Student: How does a nanobody grip a site where greasy helical side chains lie among charged groups, beside a loop with exposed backbone?

Tutor: It has to cover the nonpolar surface while giving partners to the polar groups it buries. Here that surface belongs to coiled-coil-helix-coiled-coil-helix domain-containing protein 7 from Denticeps clupeoides. Every structure and binding outcome we discuss comes from computation, with no experimental measurement behind it.

Student: The target sequence is: MMSAGATKVRNQDANPCIDESDASQKCLDRNSYDKAMCSAFFQRYKACRKYWHGVMIQRRRDGVTPDMPTAAEREQILTALGGKPY

The starting nanobody is: QVQLQESGGGLVQAGGSLRLSCAASGSTFSTYAMGWYRQAPGKQRELVAVIYKEYINYADSVKGRFTISRDNAKNTVYLQMDSLRPEDTAVYYCNALKIPTLSGNYWGQGTQVTVSS

Predicted structure:
């Protein structure tokens, strides 16, 4: 099977914020798409994206591969911080 | 290549205060998580507090009593310990971990904090 140019939609190693995205969508589904009710979930998702983007940029500068930390590497980082910084 | 020097430990009575310092040399710390860990006899080393850029986190057992801070100009991290209890008695270690690479894991030699009843 050939997958020319295709991108895996839910690759956990390449997408650090799948859980936060899913949580915000579930909030919308449960609350008839009332964005005001789901503001905290949107902010958490946004903070998640900002945090891991910053880490990725620094790894790129340092020549670390992959530049986006894998799911296992991200777990180690979060453990060292004692939790999510978002 | 990072060297960490801790100071400020000692003997203090319950309810008292101490301020630990950890002076770092040899590297830029903008990418390091700086942490304080402690280890009491017979127990595993545990995270007490960590600071990474704007992020600060504390172990539940010390929230409201301990404050971590950093002086970037001096490359120094502090742990202000107030309302000390006998169960805070431990060797306290400073740690520096380079977050992007999960490398450069450096430890100080530790400083003893003893809280008497």
């Amino acid at each position: 099977m050939m997958s020319a140019g295709a991108t895996k939609v839910r690759n956990q190693d390449a997408n650090p914020c799948i859980d936060e995205s899913d949580a915000s969508q579930k909030c919308l589904d449960r609350n008839s798409y009332d964005k005001a009710m789901c503001s905290a979930f949107f902010q958490r998702y946004k903070a998640c994206r900002k945090y891991w983007h910053g880490v990725m940029i620094q790894r790129r500068r340092d020549g670390v591969t992959p530049d986006m930390p894998t799911a296992a590497e991200r777990e180690q980082i979060l453990t060292a911080l004692g939790g999510k910084p978002y | 290549q990072v060297q960490l020097q801790e100071s400020g430990g000692g003997l203090v009575q319950a309810g008292g205060s101490l301020r630990l310092s950890c002076a770092a040399s040899g590297s830029t710390f903008s990418t390091y998580a700086m942490g304080w860990y402690r280890q009491a006899p017979g127990k595993q080393r545990e995270l007490v507090a960590v600071i990474y850029k704007e992020y600060i986190n504390y172990a539940d057992s010390v929230k409201g009593r301990f404050t971590i801070s950093r002086d970037n100009a001096k490359n120094t991290v502090y742990l202000q310990m107030d309302s000390l209890r006998p169960e805070d008695t431990a060797v306290y270690y400073c740690n520096a971990l380079k977050i992007p690479t999960l490398s450069g894991n450096y430890w100080g030699q530790g400083t003893q904090v003893t809280v008497s009843s």

Numbering runs sequentially along each chain, without an antibody scheme. The first candidate carries A33L in CDR1 and Y55F in CDR2. What do the old residues touch?

Tutor: A33 grazes target L81, while Y55 hydrogen-bonds to the L81 backbone and packs against L81 and P85. The pair is expected to reduce affinity. No reliable pose emerges, so the cause is unclear and the starting design stays.

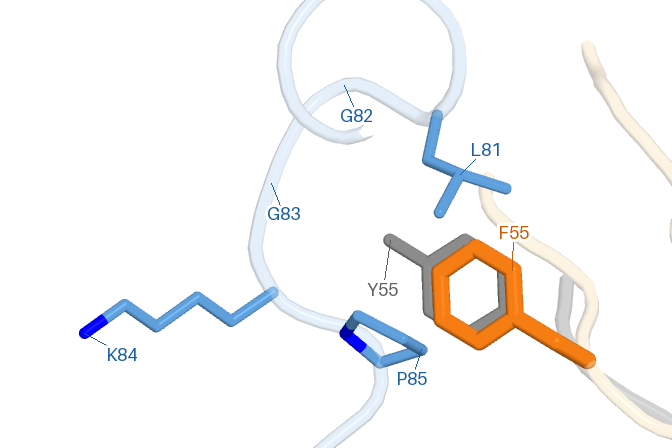
Y55F beside target L81 through P85, with the old side chain gray, the new one orange and target residues blue. Here and below, any dashes link polar atoms that lie close in one sampled model; some don't hold up in repeat predictions, and the text doesn't count them.

Student: What about Y55L with I99F, in CDR3, where isoleucine rests on target I77?

Tutor: The modelled interaction gets weaker, again without a dependable pose. Losing one ring and adding another may disturb the fit, but the two effects cannot be separated.

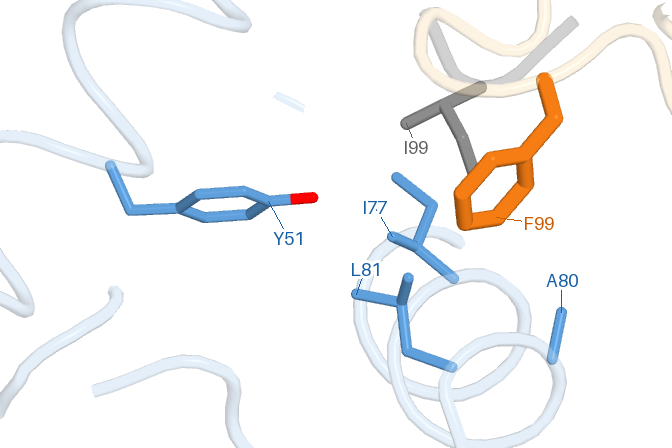
I99F near target Y51, I77, A80 and L81.

Student: Next come Y52R, T101L and L102I. Y52 lies against target Y51 and L81, T101 against V64, and L102 against E73, Q76 and I77.

Tutor: This candidate is predicted to bind far more weakly, and its placement is uncertain. Possibly a charge beside target L81 is costly, or the reshaped CDR3 fits poorly.

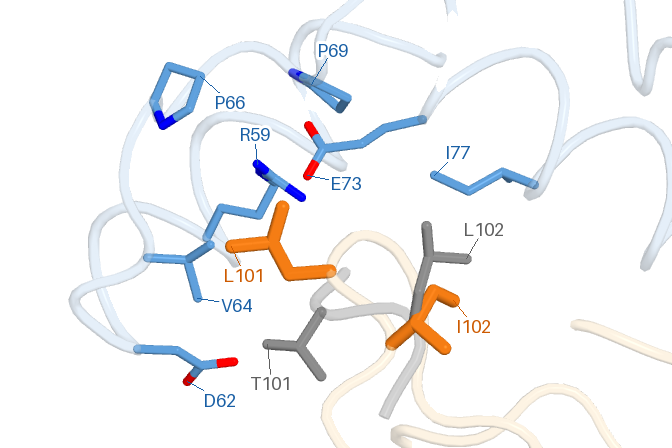
L102I and T101L, laid onto the earlier design's pose, near target V64, E73 and I77.

Student: Suppose we combine A33R, Y55F and K98Y. The first two start near target L81, and K98 forms a salt bridge with target D62.

Tutor: That is expected to enhance affinity, making this the best design so far. R33 hydrogen-bonds to the target's A80 backbone, F55 keeps P85 but loses the bond to L81, and Y98 both packs on and hydrogen-bonds to D62. Binder I99 shifts from target I77 to L81, V50 leaves L81, and N57 loses its bond to the G82 backbone. Tyrosine may suit D62 by adding surface while remaining a hydrogen-bond donor, though no mutation can take sole credit.

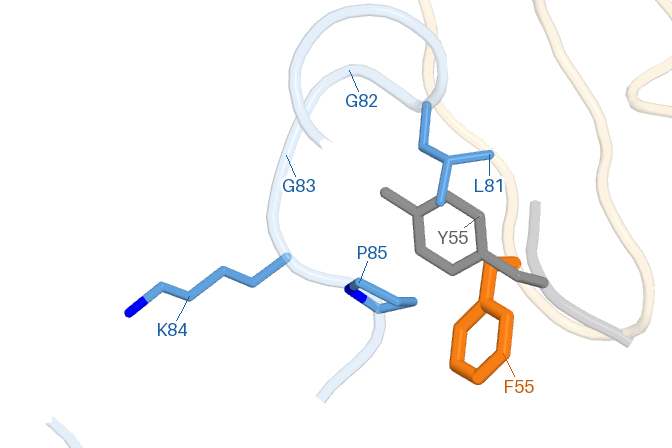
Y55F alongside the target stretch from L81 to P85.

Student: From there, how do R33L, F55L and N57L fare? R33 bonds to the target's A80 backbone, F55 touches P85, and N57 bonds to the L81 backbone and touches G82.

Tutor: The predicted effect is strongly negative. L55 packs on target L81 and P85, but L33 only brushes A80 and L57 has no lasting contact. Leucine side chains cannot hydrogen-bond, so leaving that backbone without partners probably contributes.

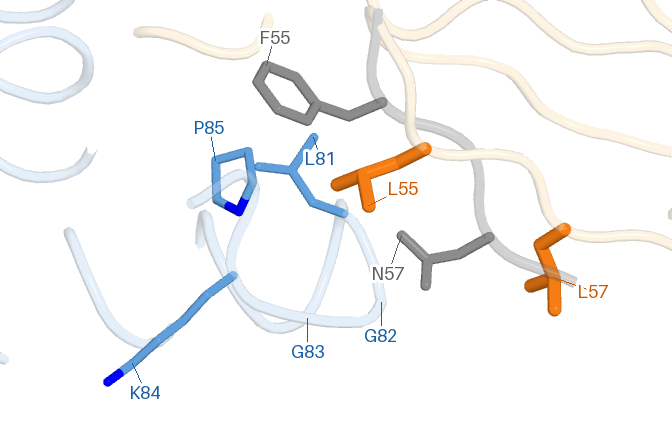
F55L and N57L beside target L81, G82 and P85.

Student: And K53G with P100Y? K53 has no steady target contact, while P100 packs on target Q58 and makes a backbone hydrogen bond to R59.

Tutor: The modelled interaction gets stronger, and both mutations join the best design so far. G53 makes no steady contact either. Y100 keeps proline's contacts and reaches target V55. Binder V50 and F55 regain target L81 and N57 regains its G82 bond, while T31 loses target Q58 and Y52 loses Y51. The ring's extra coverage could help, or glycine could let CDR2 settle differently.

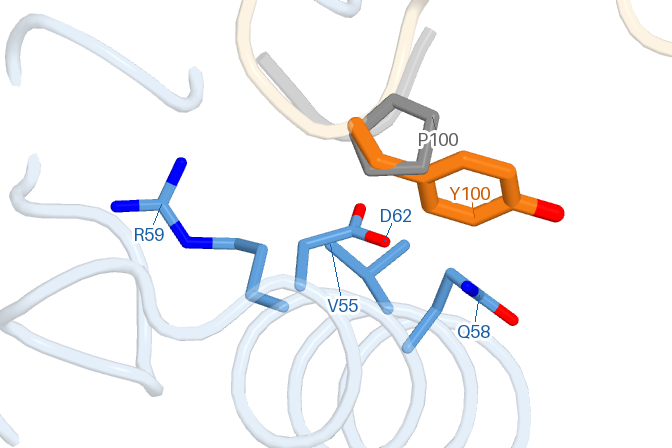
P100Y with target V55, Q58, R59 and D62.

Student: Consider R33F, F55V and Y98G. R33 now bonds to and packs on target A80, F55 covers L81 and P85, and Y98 bonds to Q58 and D62.

Tutor: They are expected to reduce affinity sharply. No trustworthy pose results, but removing two contacting rings plausibly leaves gaps.

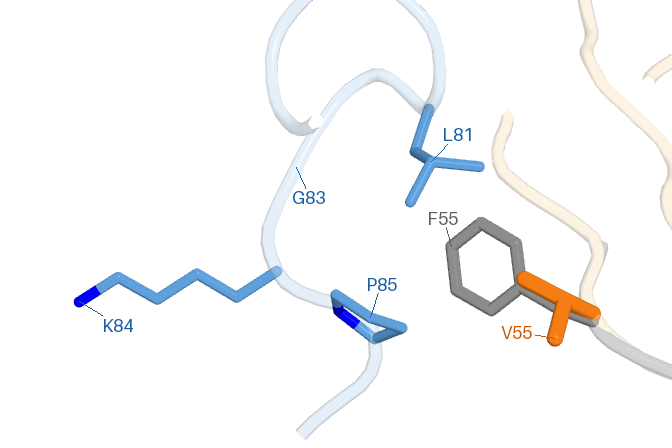
F55V, laid onto the earlier design's pose, near target L81 and P85.

Student: What happens with F55Y, Y100P and L102P? F55 sits on target L81 and P85, Y100 on V55 and Q58 with its backbone bonded to R59, and L102 on Q76 and I77.

Tutor: Predicted binding is much weaker, with no settled pose. Two mutations restore starting residues, which casts suspicion on L102P, since proline restricts the backbone and has less reach than leucine. That remains an inference.

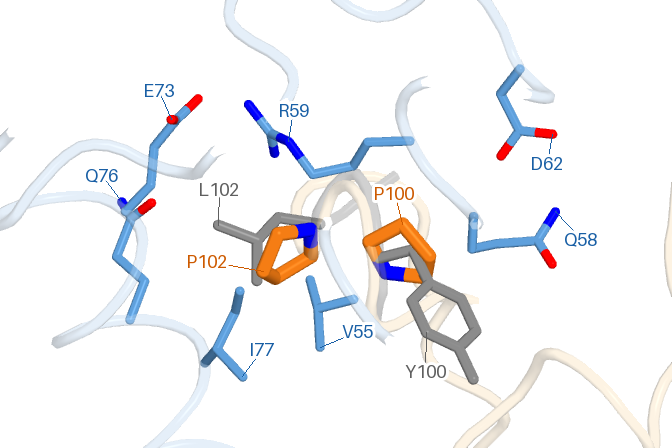
Y100P and L102P with target V55, Q58, R59, Q76 and I77.

Student: Then take Y98A, Y100R and L102Y, replacing the CDR3 contacts with target D62, Q58 and I77.

Tutor: The modelled interaction weakens greatly, and the complex is uncertain. Alanine cannot supply the side-chain bond to target D62, and arginine may be repelled by target R59.

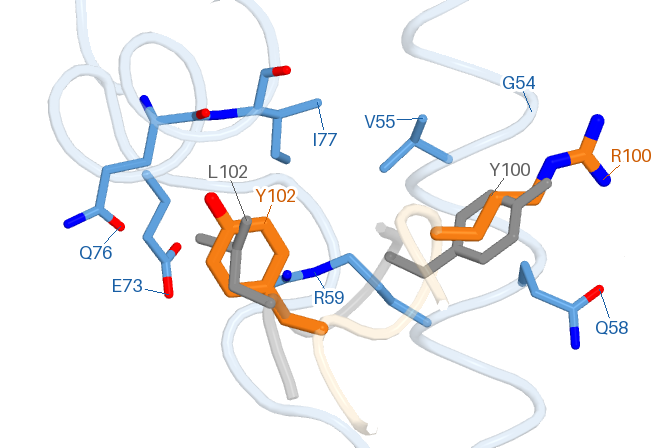
Y100R and L102Y near target V55, Q58, R59, Q76 and I77.

Student: How about R33L, I99V and Y100L? R33 meets target A80, I99 meets I77 and L81, and Y100 meets V55, Q58 and R59.

Tutor: The predicted effect is heavily negative. There is no reliable pose to explain it, although valine may be too short to span target I77 and L81.

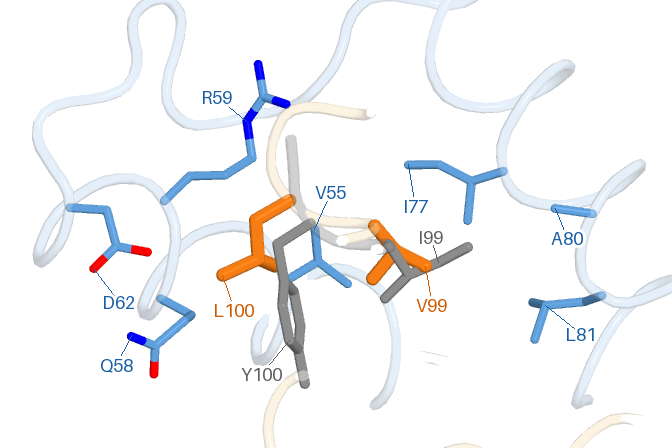
Y100L and I99V among target V55, Q58, I77 and L81.

Student: Another candidate has V50R, Y98T and Y100D. V50 touches target L81, and the tyrosines cover the stretch from target V55 to D62.

Tutor: It is predicted to bind far more weakly and has no convincing placement. Arginine puts a charge against a leucine, and aspartate brings another near target D62. Either could be unfavorable.

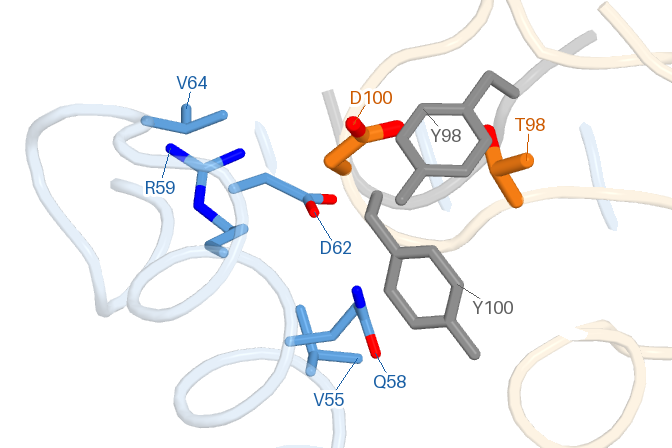
Y100D and Y98T near target V55, Q58, R59 and D62.

Student: What of R33K, Y98N and L102V, whose old residues contact target A80, Q58 and D62, and Q76 and I77, respectively?

Tutor: Expected affinity drops steeply, with no clear pose. Each replacement keeps some of the old chemistry but is smaller, so reach may matter as much as chemical class.

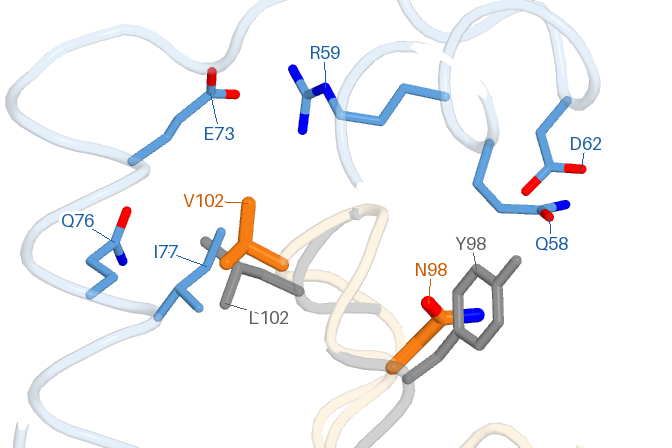
L102V and Y98N with target Q58, D62, Q76 and I77.

Student: Now V50S, Y52W and Y100H. Both V50 and Y52 lean on target L81, and Y100 on V55 and Q58.

Tutor: The modelled interaction gets much weaker, and the pose is unresolved. Serine offers target L81 less nonpolar surface and tryptophan might crowd it, but the contacts cannot settle this.

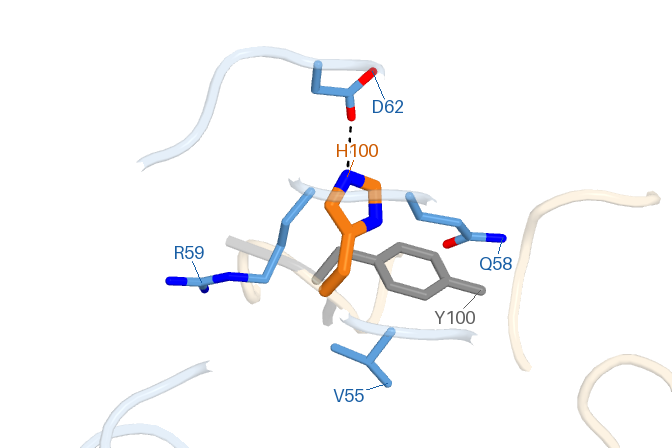
Y100H beside target V55, Q58, R59 and D62.

Student: And Y98E with L102G, changing the partners of target D62 and I77?

Tutor: The pair is expected to reduce affinity substantially. No firm pose is available, but glutamate would put like charges together at target D62, and glycine leaves no side chain to cover I77.

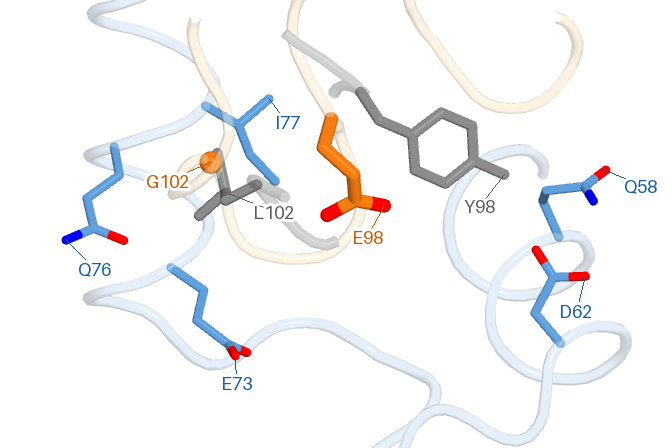
L102G and Y98E near target Q58, D62, Q76 and I77.

Student: What about N57K and Y100F? N57 bonds to the backbone of target L81 and G82, and Y100 contacts V55, Q58 and R59.

Tutor: The predicted effect is negative. F100 retains tyrosine's contacts, whereas K57 bonds to and packs on target G82 but loses the L81 bond. Binder F55 gains target G83, and T101 loses V64. Asparagine's short amide may match this backbone better, though the missing hydroxyl at 100 could also matter.

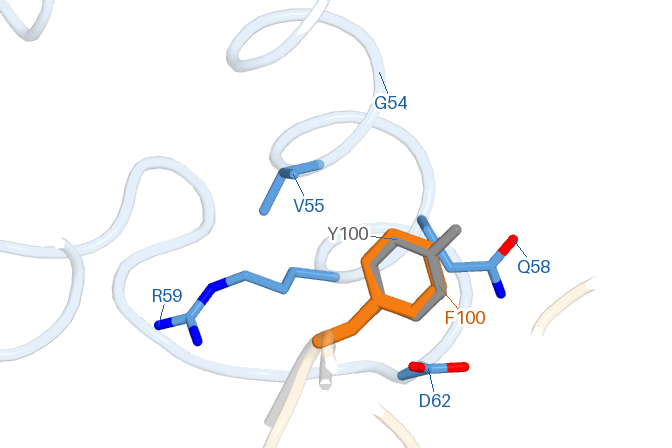
Y100F with target V55, Q58, R59 and D62.

Student: Take Y52S, N57F and L102Y. The old residues meet target L81, the L81 and G82 backbone, and Q76 and I77, respectively.

Tutor: This candidate is predicted to bind much more weakly, with no dependable pose. Phenylalanine cannot replace the amide's hydrogen bonds, and tyrosine may be too bulky at 102.

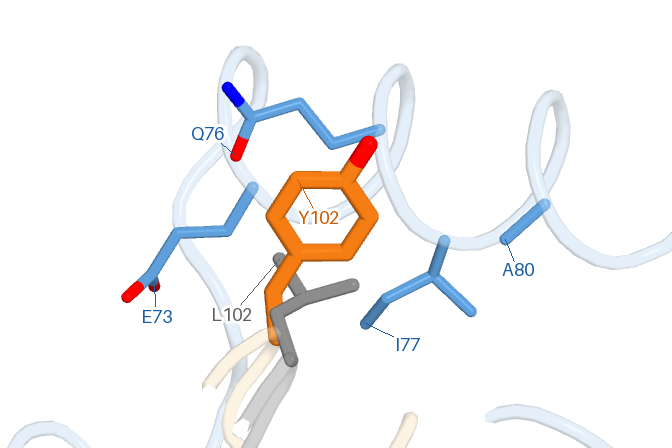
L102Y near target E73, Q76, I77 and A80.

Student: How do R33N and F55T compare, given that R33 bonds to target A80 and F55 covers L81 and P85?

Tutor: The modelled interaction gets weaker. N33 only skims target A80 and L81, T55 has no steady contact, and binder N57 loses its G82 bond. Threonine is probably too small to cover the target loop.

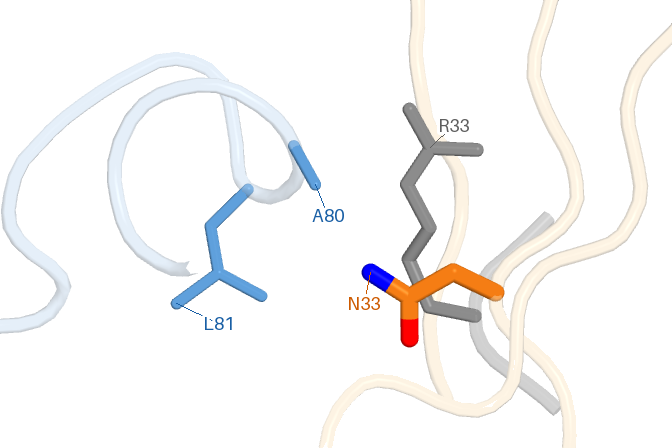
R33N beside target A80 and L81.

Student: And R33T, Y52Q and Y100P? R33 bonds to target A80, Y52 packs on L81, and Y100 contacts V55, Q58 and R59.

Tutor: These are expected to enhance affinity and are carried forward. T33 just grazes target L81, Q52 packs on and hydrogen-bonds to Y51, and P100 packs on Q58 and R59, keeping the backbone bond. Binder E54 gains packing and a salt bridge with target K50, and F55 trades target L81 for A47. Binder Y98 loses its Q58 bond, and T101 loses V64. CDR2 seems to engage the helix more fully, perhaps helped by glutamine, but the mutations are not isolated.

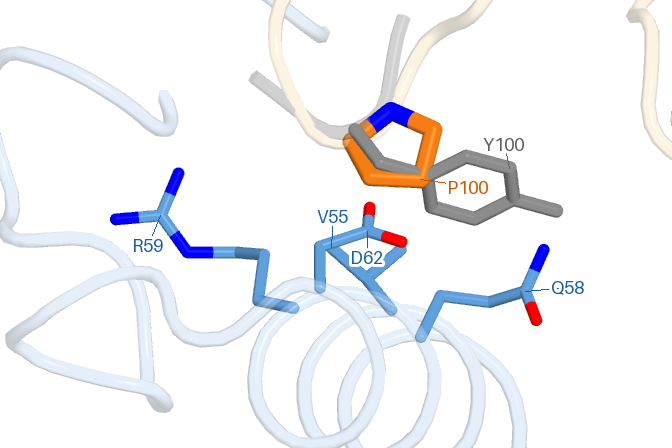
Y100P with target V55, Q58, R59 and D62.

Student: Which design is best overall?

Tutor: That last candidate, which differs from the start by A33T, Y52Q, K53G, Y55F and K98Y. Its modelled interface is confident, and it is predicted to bind far more tightly than the starting nanobody.

Its sequence is: QVQLQESGGGLVQAGGSLRLSCAASGSTFSTYTMGWYRQAPGKQRELVAVIQGEFINYADSVKGRFTISRDNAKNTVYLQMDSLRPEDTAVYYCNALYIPTLSGNYWGQGTQVTVSS

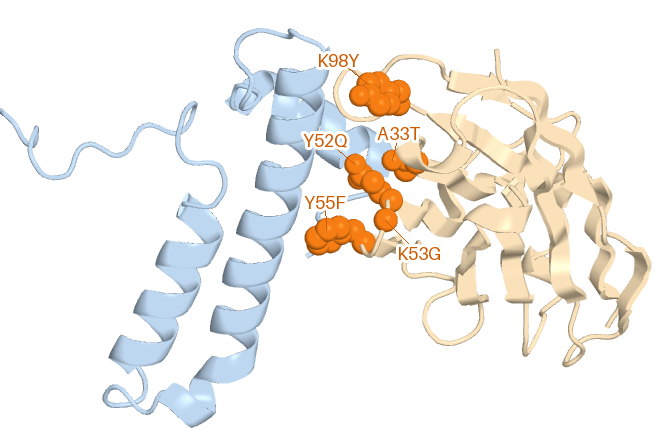
The final complex, with the target pale blue, the binder pale orange and side chains that differ from the start as orange spheres.

Student: So what does this target want from a binder?

Tutor: The predictions favor nonpolar cover from binder V50, I99 and L102 over the target patch around I77 and L81, plus an aromatic ring at 55, where phenylalanine touches target A47, K50, Y51 and P85. Around these, they favor well-placed polar partners: N57 for the target backbone from L81 to G83, Q52 for Y51, E54 for K50, and Y98 for D62. Binder position 100 accommodates proline or tyrosine, both keeping the backbone bond to target R59, and position 33 need not be arginine.

They disfavor small residues at 55, 98 and 102, losing the amide at 57, new charges beside target L81, and acids near target D62. Since mutations always come in groups and many candidates lack a reliable pose, each preference for a single position remains an inference.